The starting design was a 116-residue nanobody, modelled against an anti-sigma factor antagonist from an Acidobacteriota bacterium. Its CDR2 lay along a target strand and the neighboring helix, while CDR1 and CDR3 reached the loop following that helix.

Target sequence: MARRHTRLTPKLRGNSVPLSLTACAVGSVTIIRCSGRIVTGAEADGLRRHVSTLLPDCRDIVLHLGSVAFIDSTGMGTLARLLTSARRCGGDVKLCNVTGEILKVLHITRLNTLFQIHESEEAAVSSFSQGMPGRRVARV

Starting nanobody: EVQLVESGGGLVQAGGSLGLSCSASGLIDDIRYVGWYRQAPGKQREFVARIFRTGFKIYADTVKGRFTISRDNAKNTVYLQMNSLKPEDTAVYYCSSKTYSRREYWGQGTLVTVSS

Here is the predicted structure of the unmutated complex.
């Protein structure tokens, strides 16, 4: 009679919602809509691999985080790494639709100081082409 | 060097479906991604869909949910399944590839006409 600790791992949430990535393009900007969790394991690795594959050609990237329920420290590190990679190619990674819980974590980790965070996809996309008419070198 | 040949274009009624194929040959191991673009008369060429060697897929927002890009590695062929077609989908569709050596290759194009 084996009765030792078959409930050590809570399997009630066995197949928790994985990270789902769907992508679209608007002009030169690639929008990645993230849904689920950005955590240690296949989720963070998948995000890193797929987004890194876009570089250097698709270097203007928006991550839509509106359906992201949770990001752990590995997920936050993954976002920072992707930002660095895109900027090395002359592009950027911008965030949009960040929920209050995720935004709080970005503030605590100070990642909010590294990313442009926009209210909407449209605002984020527009920010890649918001250059003002004429020359504005010294003021920007 | 990479060669791309499209096929599958034609006339289809609105609401219908059509499948396009893009066969790749040559230095296909150097291909990083294959994509579909389209150009309607008098308009600029626009992106439709792209599939990377990793399997990652990107769609233009105007076709998402209606079009599906896929790949058969055994045949070195990329497919574009187009469902729920609209007259505004009428265009010449081009297959394009980008290589790790940063070269870009294009097919000849295949005409898709969607009648109302």
């Amino acid at each position: 009679m084996a009765r030792r600790h078959t409930r050590l791992t809570p399997k009630l949430r066995g197949n928790s919602v994985p990270l789902s990535l769907t992508a679209c393009a608007v002009g030169s900007v690639t929008i990645i809509r993230c849904s689920g969790r950005i955590v240690t394991g296949a989720e963070a690795d998948g995000l890193r691999r797929h987004v890194s594959t876009l570089l250097p050609d698709c270097r203007d990237i928006v991550l839509h985080l509106g359906s992201v329920a949770f990001i752990d420290s590995t997920g936050m590190g993954t976002l920072a790494r992707l930002l660095t990679s895109a900027r090395r190619c002359g592009g950027d990674v911008k965030l949009c639709n960040v929920t209050g819980e995720i935004l709080k974590v970005l503030h605590i980790t100070r990642l909010n100081t590294l990313f442009q965070i926009h209210e909407s996809e449209e605002a984020a996309v527009s920010s890649f082409s918001q250059g003002m008419p004429g020359r504005r070198v010294a003021r920007v | 060097e990479v060669q791309l040949v499209e096929s599958g274009g034609g006339l289809v009624q609105a609401g219908g479906s059509l499948g396009l194929s893009c066969s790749a040959s040559g230095l296909i191991d150097d291909i990083r991604y294959v994509g579909w673009y389209r150009q309607a008369p008098g308009k600029q060429r626009e992106f439709v869909a792209r599939i990377f060697r990793t399997g990652f897929k990107i769609y233009a927002d105007t076709v998402k949910g209606r079009f599906t890009i896929s790949r058969d590695n055994a045949k070195n062929t990329v497919y574009l399944q187009m469902n729920s077609l609209k007259p505004e989908d009428t265009a010449v569709y081009y297959c394009s590839s980008k290589t790790y050596s940063r070269r870009e290759y294009w097919g000849q194009g295949t005409l898709v006409t969607v009648s109302s």

Residues are numbered sequentially along each chain, without an antibody scheme. Binder F52, F56 and I58 covered a largely hydrophobic patch around target A23, H50 and L54. Binder Y59 paired its backbone with the strand, and framework F47 rested on target A25. Salt bridges joined binder R32 and K98 to target D57, and binder D61 to target R33.

All structures and outcomes here were computed, with a predicted interface deciding each ranking and nothing measured in an assay. Each trial was built on and compared with the best design so far, called the reference.

Trial 1 combined R50F and Y59V in CDR2. Binder R50 had only grazed target C58, while Y59 had made backbone hydrogen bonds with target A23 and A25. The pair ranked worse and was dropped. No reliable pose emerged, so contacts could not explain the result. Valine keeps the backbone groups needed for pairing, which suggested a side-chain effect at one or both sites.

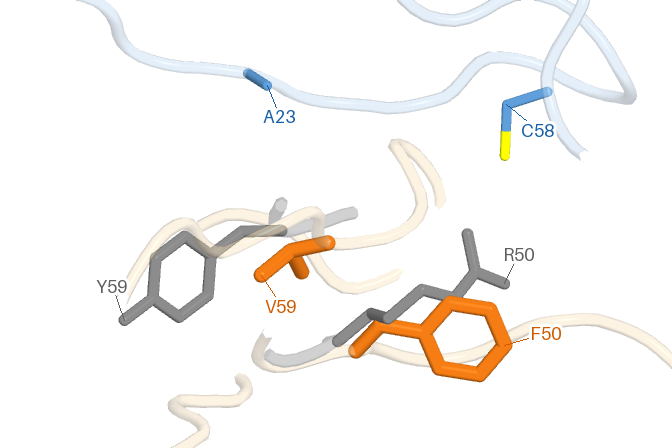
Binder R50F and Y59V near target A23 and C58, with old side chains in gray, new ones in orange and target residues in blue. Here and below, any dashes link polar atoms that lie close in one sampled model; the description keeps to bonds found in a majority of the models.

Trial 2 made I58L and Y59H. Binder I58 had packed against target A23, C24, T30 and L54, next to the backbone pairing of Y59. The calculation favored this variant, and it became the reference. L58 lay on target A23, C24 and A25, and H59 kept the backbone bond to A25. Binder Y33 gained contact with target D57, while binder F56 traded target A23 for T53. Leucine, branching farther from the backbone, may have fitted the strand better, though the two substitutions were not separated.

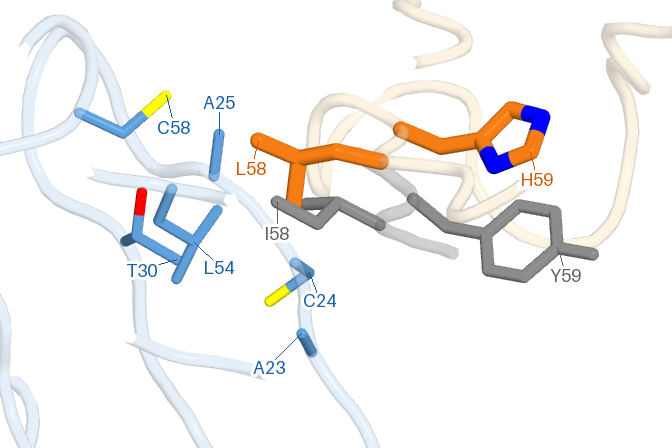
Binder I58L and Y59H with target A23, C24, A25, T30 and L54.

Trial 3 paired R32Y in CDR1 with L58S. Binder R32 had bonded to the backbone of target T53 and L55 and formed a salt bridge with D57; L58 had covered target A23 through A25. Binding was predicted to diminish sharply, and the reference stood. The variant could not be placed with confidence. Losing the charge at one site or the hydrophobic cover at the other could each have been responsible.

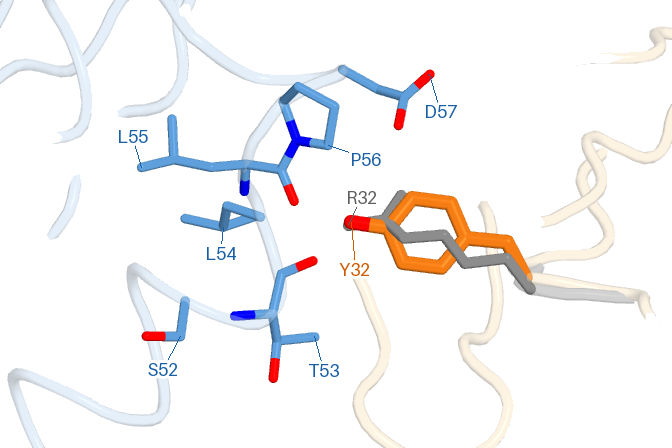
Binder R32Y, laid onto the earlier design's pose, beside target T53, L55 and D57.

Trial 4 introduced R32Q and F56L. Binder R32 had held the end of the target helix and D57, and F56 had leaned on target H50, T53 and L54. The variant ranked better, so both substitutions were carried forward. Q32 hydrogen-bonded to the backbone of target T53, and L56 touched target H50 and L54. Binder T54 gained a hydrogen bond to target H50 and packing on T53, while binder R102 reached target P56. The salt bridge from position 32 was evidently dispensable here, and a smaller residue at 56 may have let CDR2 settle against the helix.

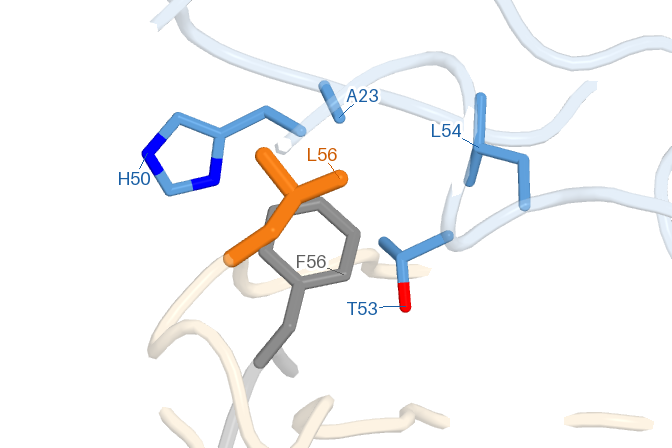
Binder F56L among target A23, H50, T53 and L54.

Trial 5 made Y33N in CDR1 and K98D in CDR3. Both old residues had engaged target D57, Y33 through a hydrogen bond and packing, K98 through a salt bridge. The pair was expected to hurt badly and was discarded. There was no dependable pose to inspect. An aspartate facing D57 would probably be repelled, and the shorter asparagine might not reach it.

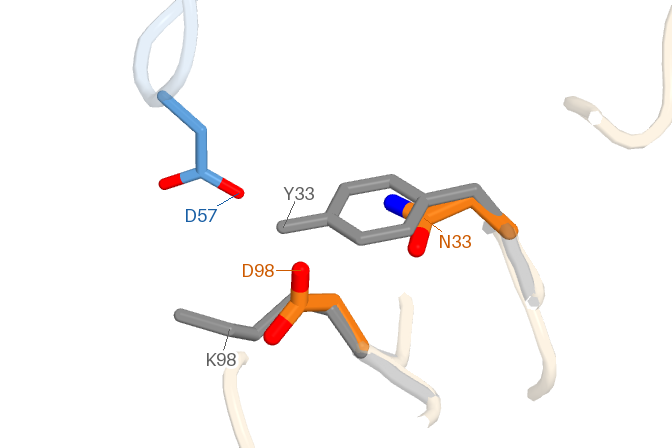
Binder Y33N and K98D, laid onto the earlier design's pose, around target D57.

Trial 6 tested Q32Y with L56H. Binder Q32 had bonded to the backbone of target T53, and L56 had rested on target H50 and L54. This combination was strongly disfavored by the calculation, leaving the reference unchanged. Its placement was uncertain. Tyrosine may have crowded the end of the helix, or polar histidine may have suited the hydrophobic patch poorly.

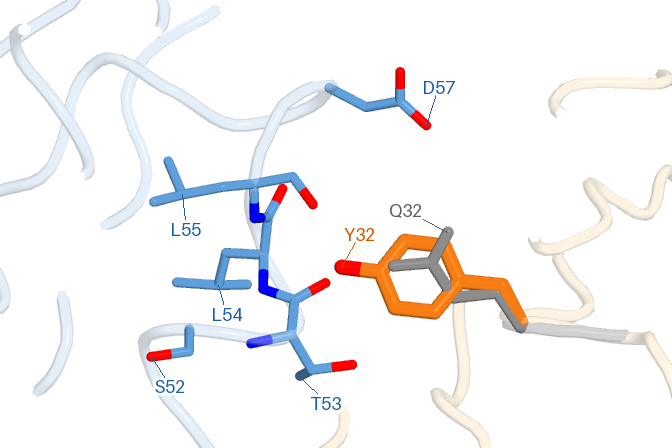
Binder Q32Y, laid onto the earlier design's pose, near target T53, L55 and D57.

Trial 7 was a single CDR2 substitution, R53D, at a position that had made no consistent contact with the target. It was predicted to boost binding greatly and entered the reference. Binder D53 formed a hydrogen bond with target T53, as did binder Y100. In addition, binder T54 packed on target H50 and binder L56 on target A23. The short carboxylate seemed well placed to accept a bond from the threonine hydroxyl, probably steadying the surrounding loop as arginine had not.

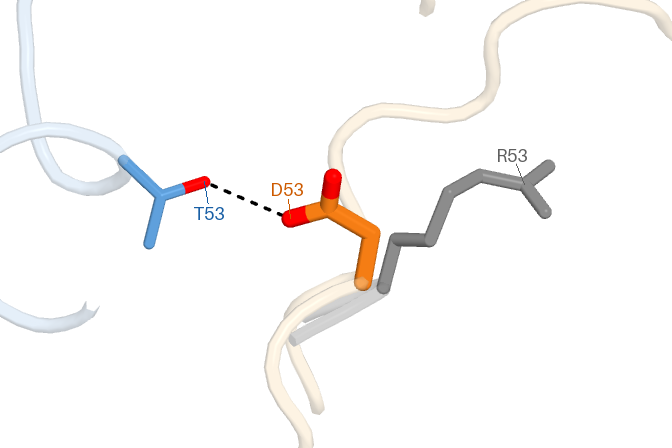
Binder R53D beside target T53.

Trial 8 combined K57L with H59Y, restoring the original tyrosine. Binder K57 had only brushed target A23, and H59 had paired with the backbone of target A25. The variant ranked worse and was not kept. Both new residues made the same contacts as the old, although binder L58 lost its packing on target T30. The contacts offered little explanation beyond that loss.

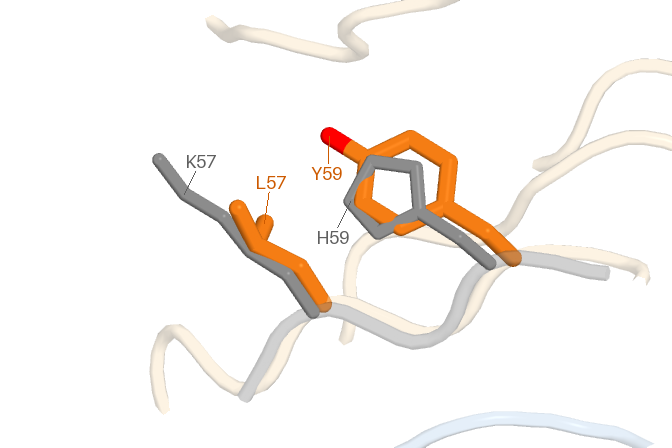
Binder K57L and H59Y, with no target residue close enough to be drawn.

Trial 9 made T54S and L56F. Binder T54 had hydrogen-bonded to target H50 and packed against H50 and T53, while L56 had touched target A23 and H50. A large reduction in affinity was expected, and the reference was retained. The prediction gave no trustworthy pose. Serine lacks threonine's methyl group for packing, and phenylalanine, although accommodated in the starting design, may have been too bulky once binder T54 lay against the helix.

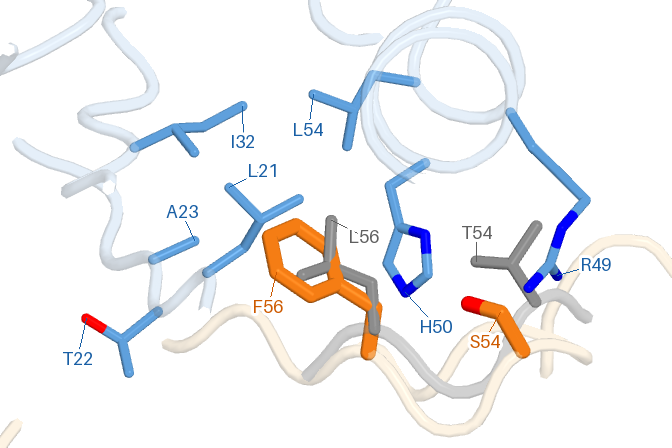
Binder T54S and L56F, laid onto the earlier design's pose, with target A23, I32, R49, H50 and L54.

Trial 10 examined Q32Y alone. In the reference, binder Q32 had bonded to the backbone of target T53 and L55. The substitution ranked far worse and was set aside. Y32 kept those bonds and added packing on target T53, but the pose shifted. Binder D53 lost its bond to target T53, and binder T54 lost both its bond and its packing with target H50. Making room for the ring apparently pulled CDR2 from the helix, so a local gain cost contacts elsewhere.

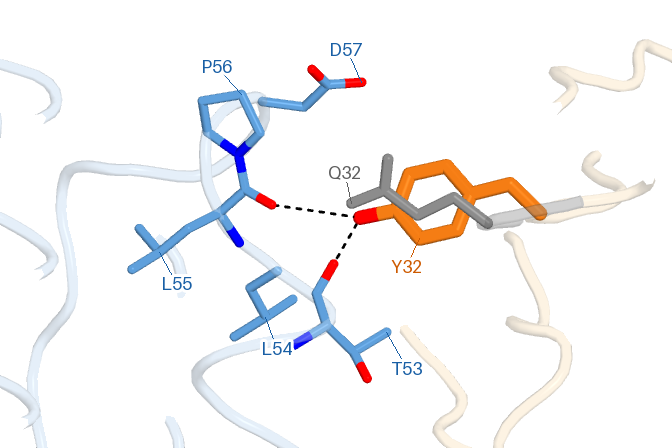
Binder Q32Y with target T53, L54, L55, P56 and D57.

Trial 11 made D53L, replacing the binder aspartate that had hydrogen-bonded to target T53. The calculation disfavored it heavily, and aspartate stayed. In a shifted pose, L53 lay on target T6 and P10, outside the original site, and binder R102 left target P56. Leucine is similar in shape but has no side-chain acceptor, which supported the idea that the polar bond helped position the binder.

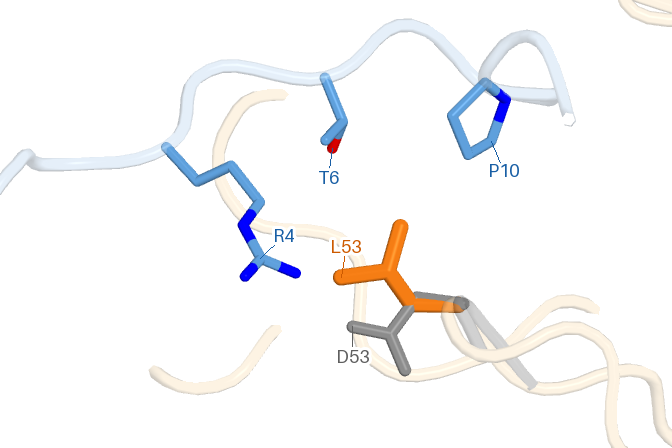
Binder D53L, with the old binder laid onto the new pose, near target R4, T6 and P10.

Trial 12 introduced F52R in CDR2, where the ring had packed on target T53 and L54. Predicted binding diminished steeply, so phenylalanine was kept. No convincing arrangement of the complex was found. A flexible, charged side chain was probably a poor replacement for a flat hydrophobic surface against the helix.

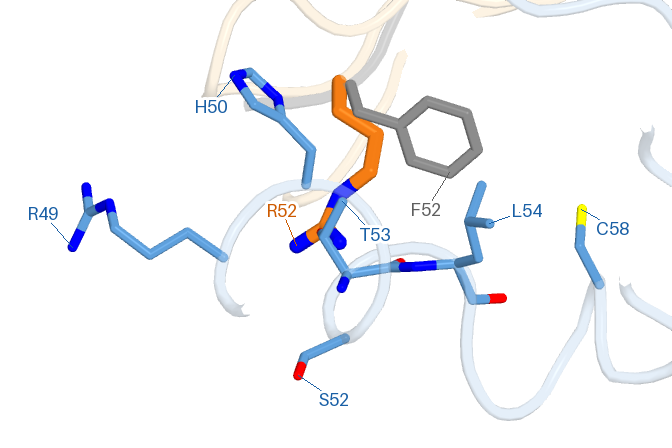
Binder F52R, laid onto the earlier design's pose, facing target H50, T53, L54 and C58.

Trial 13 changed each CDR, with V34I, K57P and Y100L. Binder V34 had made no lasting target contact, K57 had skimmed target A23, and Y100 had hydrogen-bonded to target T53. Together they were expected to enhance affinity, and all three were carried forward. Neither I34 nor L100 touched the target consistently, and P57 still only skimmed A23, but binder framework Y37 gained packing on target V140. The contacts at the substituted sites did not explain the gain. Proline may have stiffened CDR2, although no substitution could be credited individually.

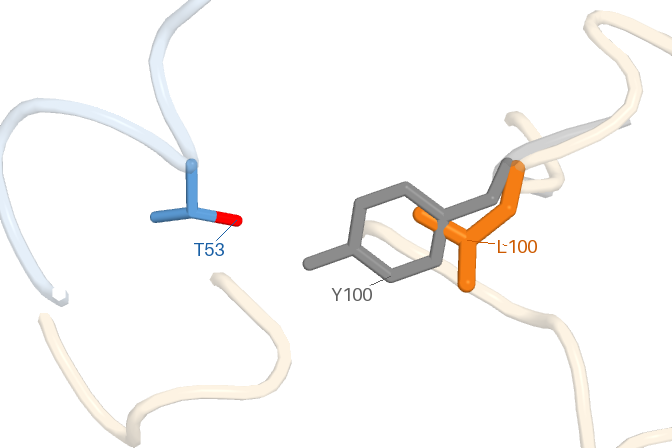
Binder Y100L near target T53.

Trial 14 combined R50L, D53W and L58E. Binder R50 had rested on target V140, D53 had bonded to target T53, and L58 had covered target A23, C24, A25 and T30. The set ranked far worse and was rejected. With the pose unresolved, the likely causes were the loss of the aspartate's hydrogen bond and a charge placed on the hydrophobic face of the strand.

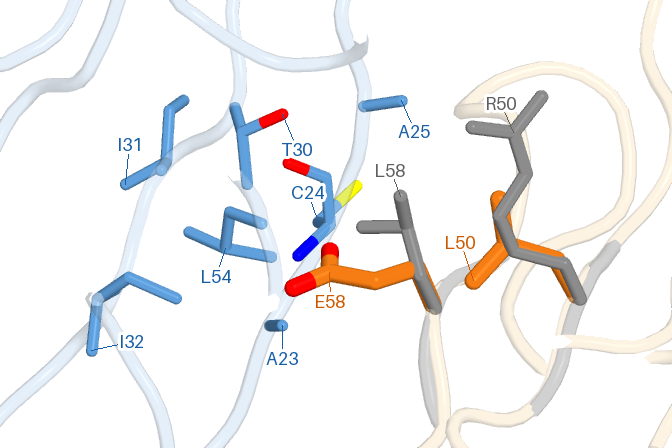
Binder L58E and R50L, laid onto the earlier design's pose, with target A23, C24, A25, T30 and L54.

Trial 15 made R50W, L56I and L58K. Binder R50 had contacted target V140, L56 had touched target A23 and H50, and L58 had lain across target A23 through A25 and T30. These substitutions were expected to hurt greatly, and none was kept. The binder's position was again uncertain. Burying lysine at 58 was a plausible cost, but tryptophan's bulk or isoleucine's branching could also have contributed.

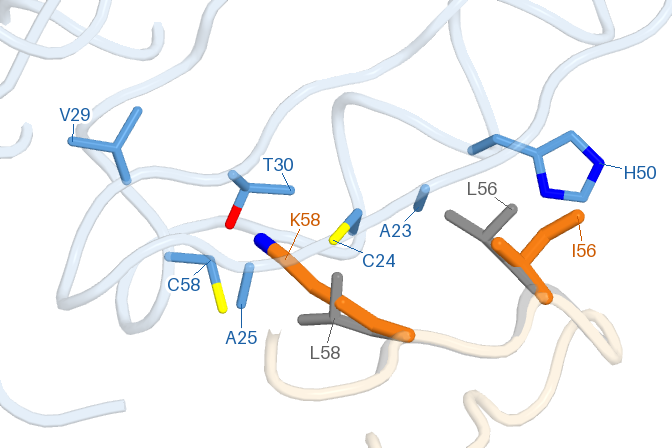
Binder L58K and L56I, laid onto the earlier design's pose, with target A23, C24, A25, T30 and H50.

The best design was the reference from trial 13, carrying R32Q, V34I, R53D, F56L, K57P, I58L, Y59H and Y100L. It ranked far better than the start, and its interface was predicted with confidence.

Final nanobody: EVQLVESGGGLVQAGGSLGLSCSASGLIDDIQYIGWYRQAPGKQREFVARIFDTGLPLHADTVKGRFTISRDNAKNTVYLQMNSLKPEDTAVYYCSSKTLSRREYWGQGTLVTVSS

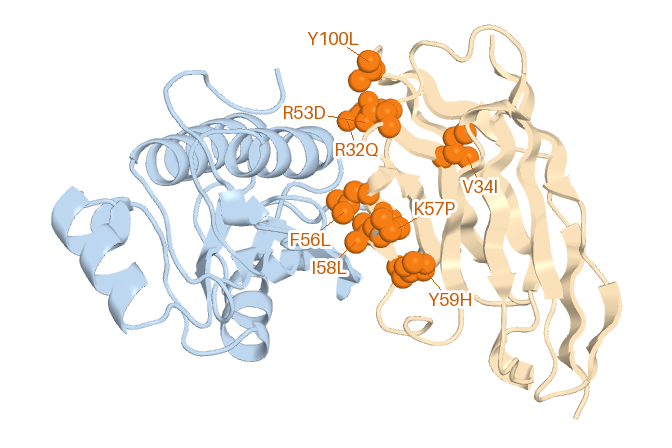
The whole final complex, with the target in pale blue, the binder in pale orange and side chains that differ from the start as orange spheres.

Overall, the predictions favored a hydrophobic CDR2 surface bordered by compact polar side chains. Binder F52 supplied a ring against target T53 and L54, and leucines at 56 and 58 covered target H50 and the strand around A23. Binder H59 and D61 paired with the backbone of target A25, while binder Y37, F47 and R50 gathered around target V140. Along the helix, the clearest preference was for aspartate at binder 53, bonding to target T53, supported by glutamine at 32 and threonine at 54. Target D57 was met by a hydrogen bond from binder Y33 and by positive charges from K98 and R102.

Single substitutions argued against tyrosine at binder 32, arginine at 52 and leucine at 53. With less certainty, since they came in combinations, the predictions also disfavored polar or charged residues at 58, rings at 56, hydrophobic replacements for R50 and an acid facing target D57. They favored side chains that filled the hydrophobic patch while leaving the hydrogen bonds to the target helix in place.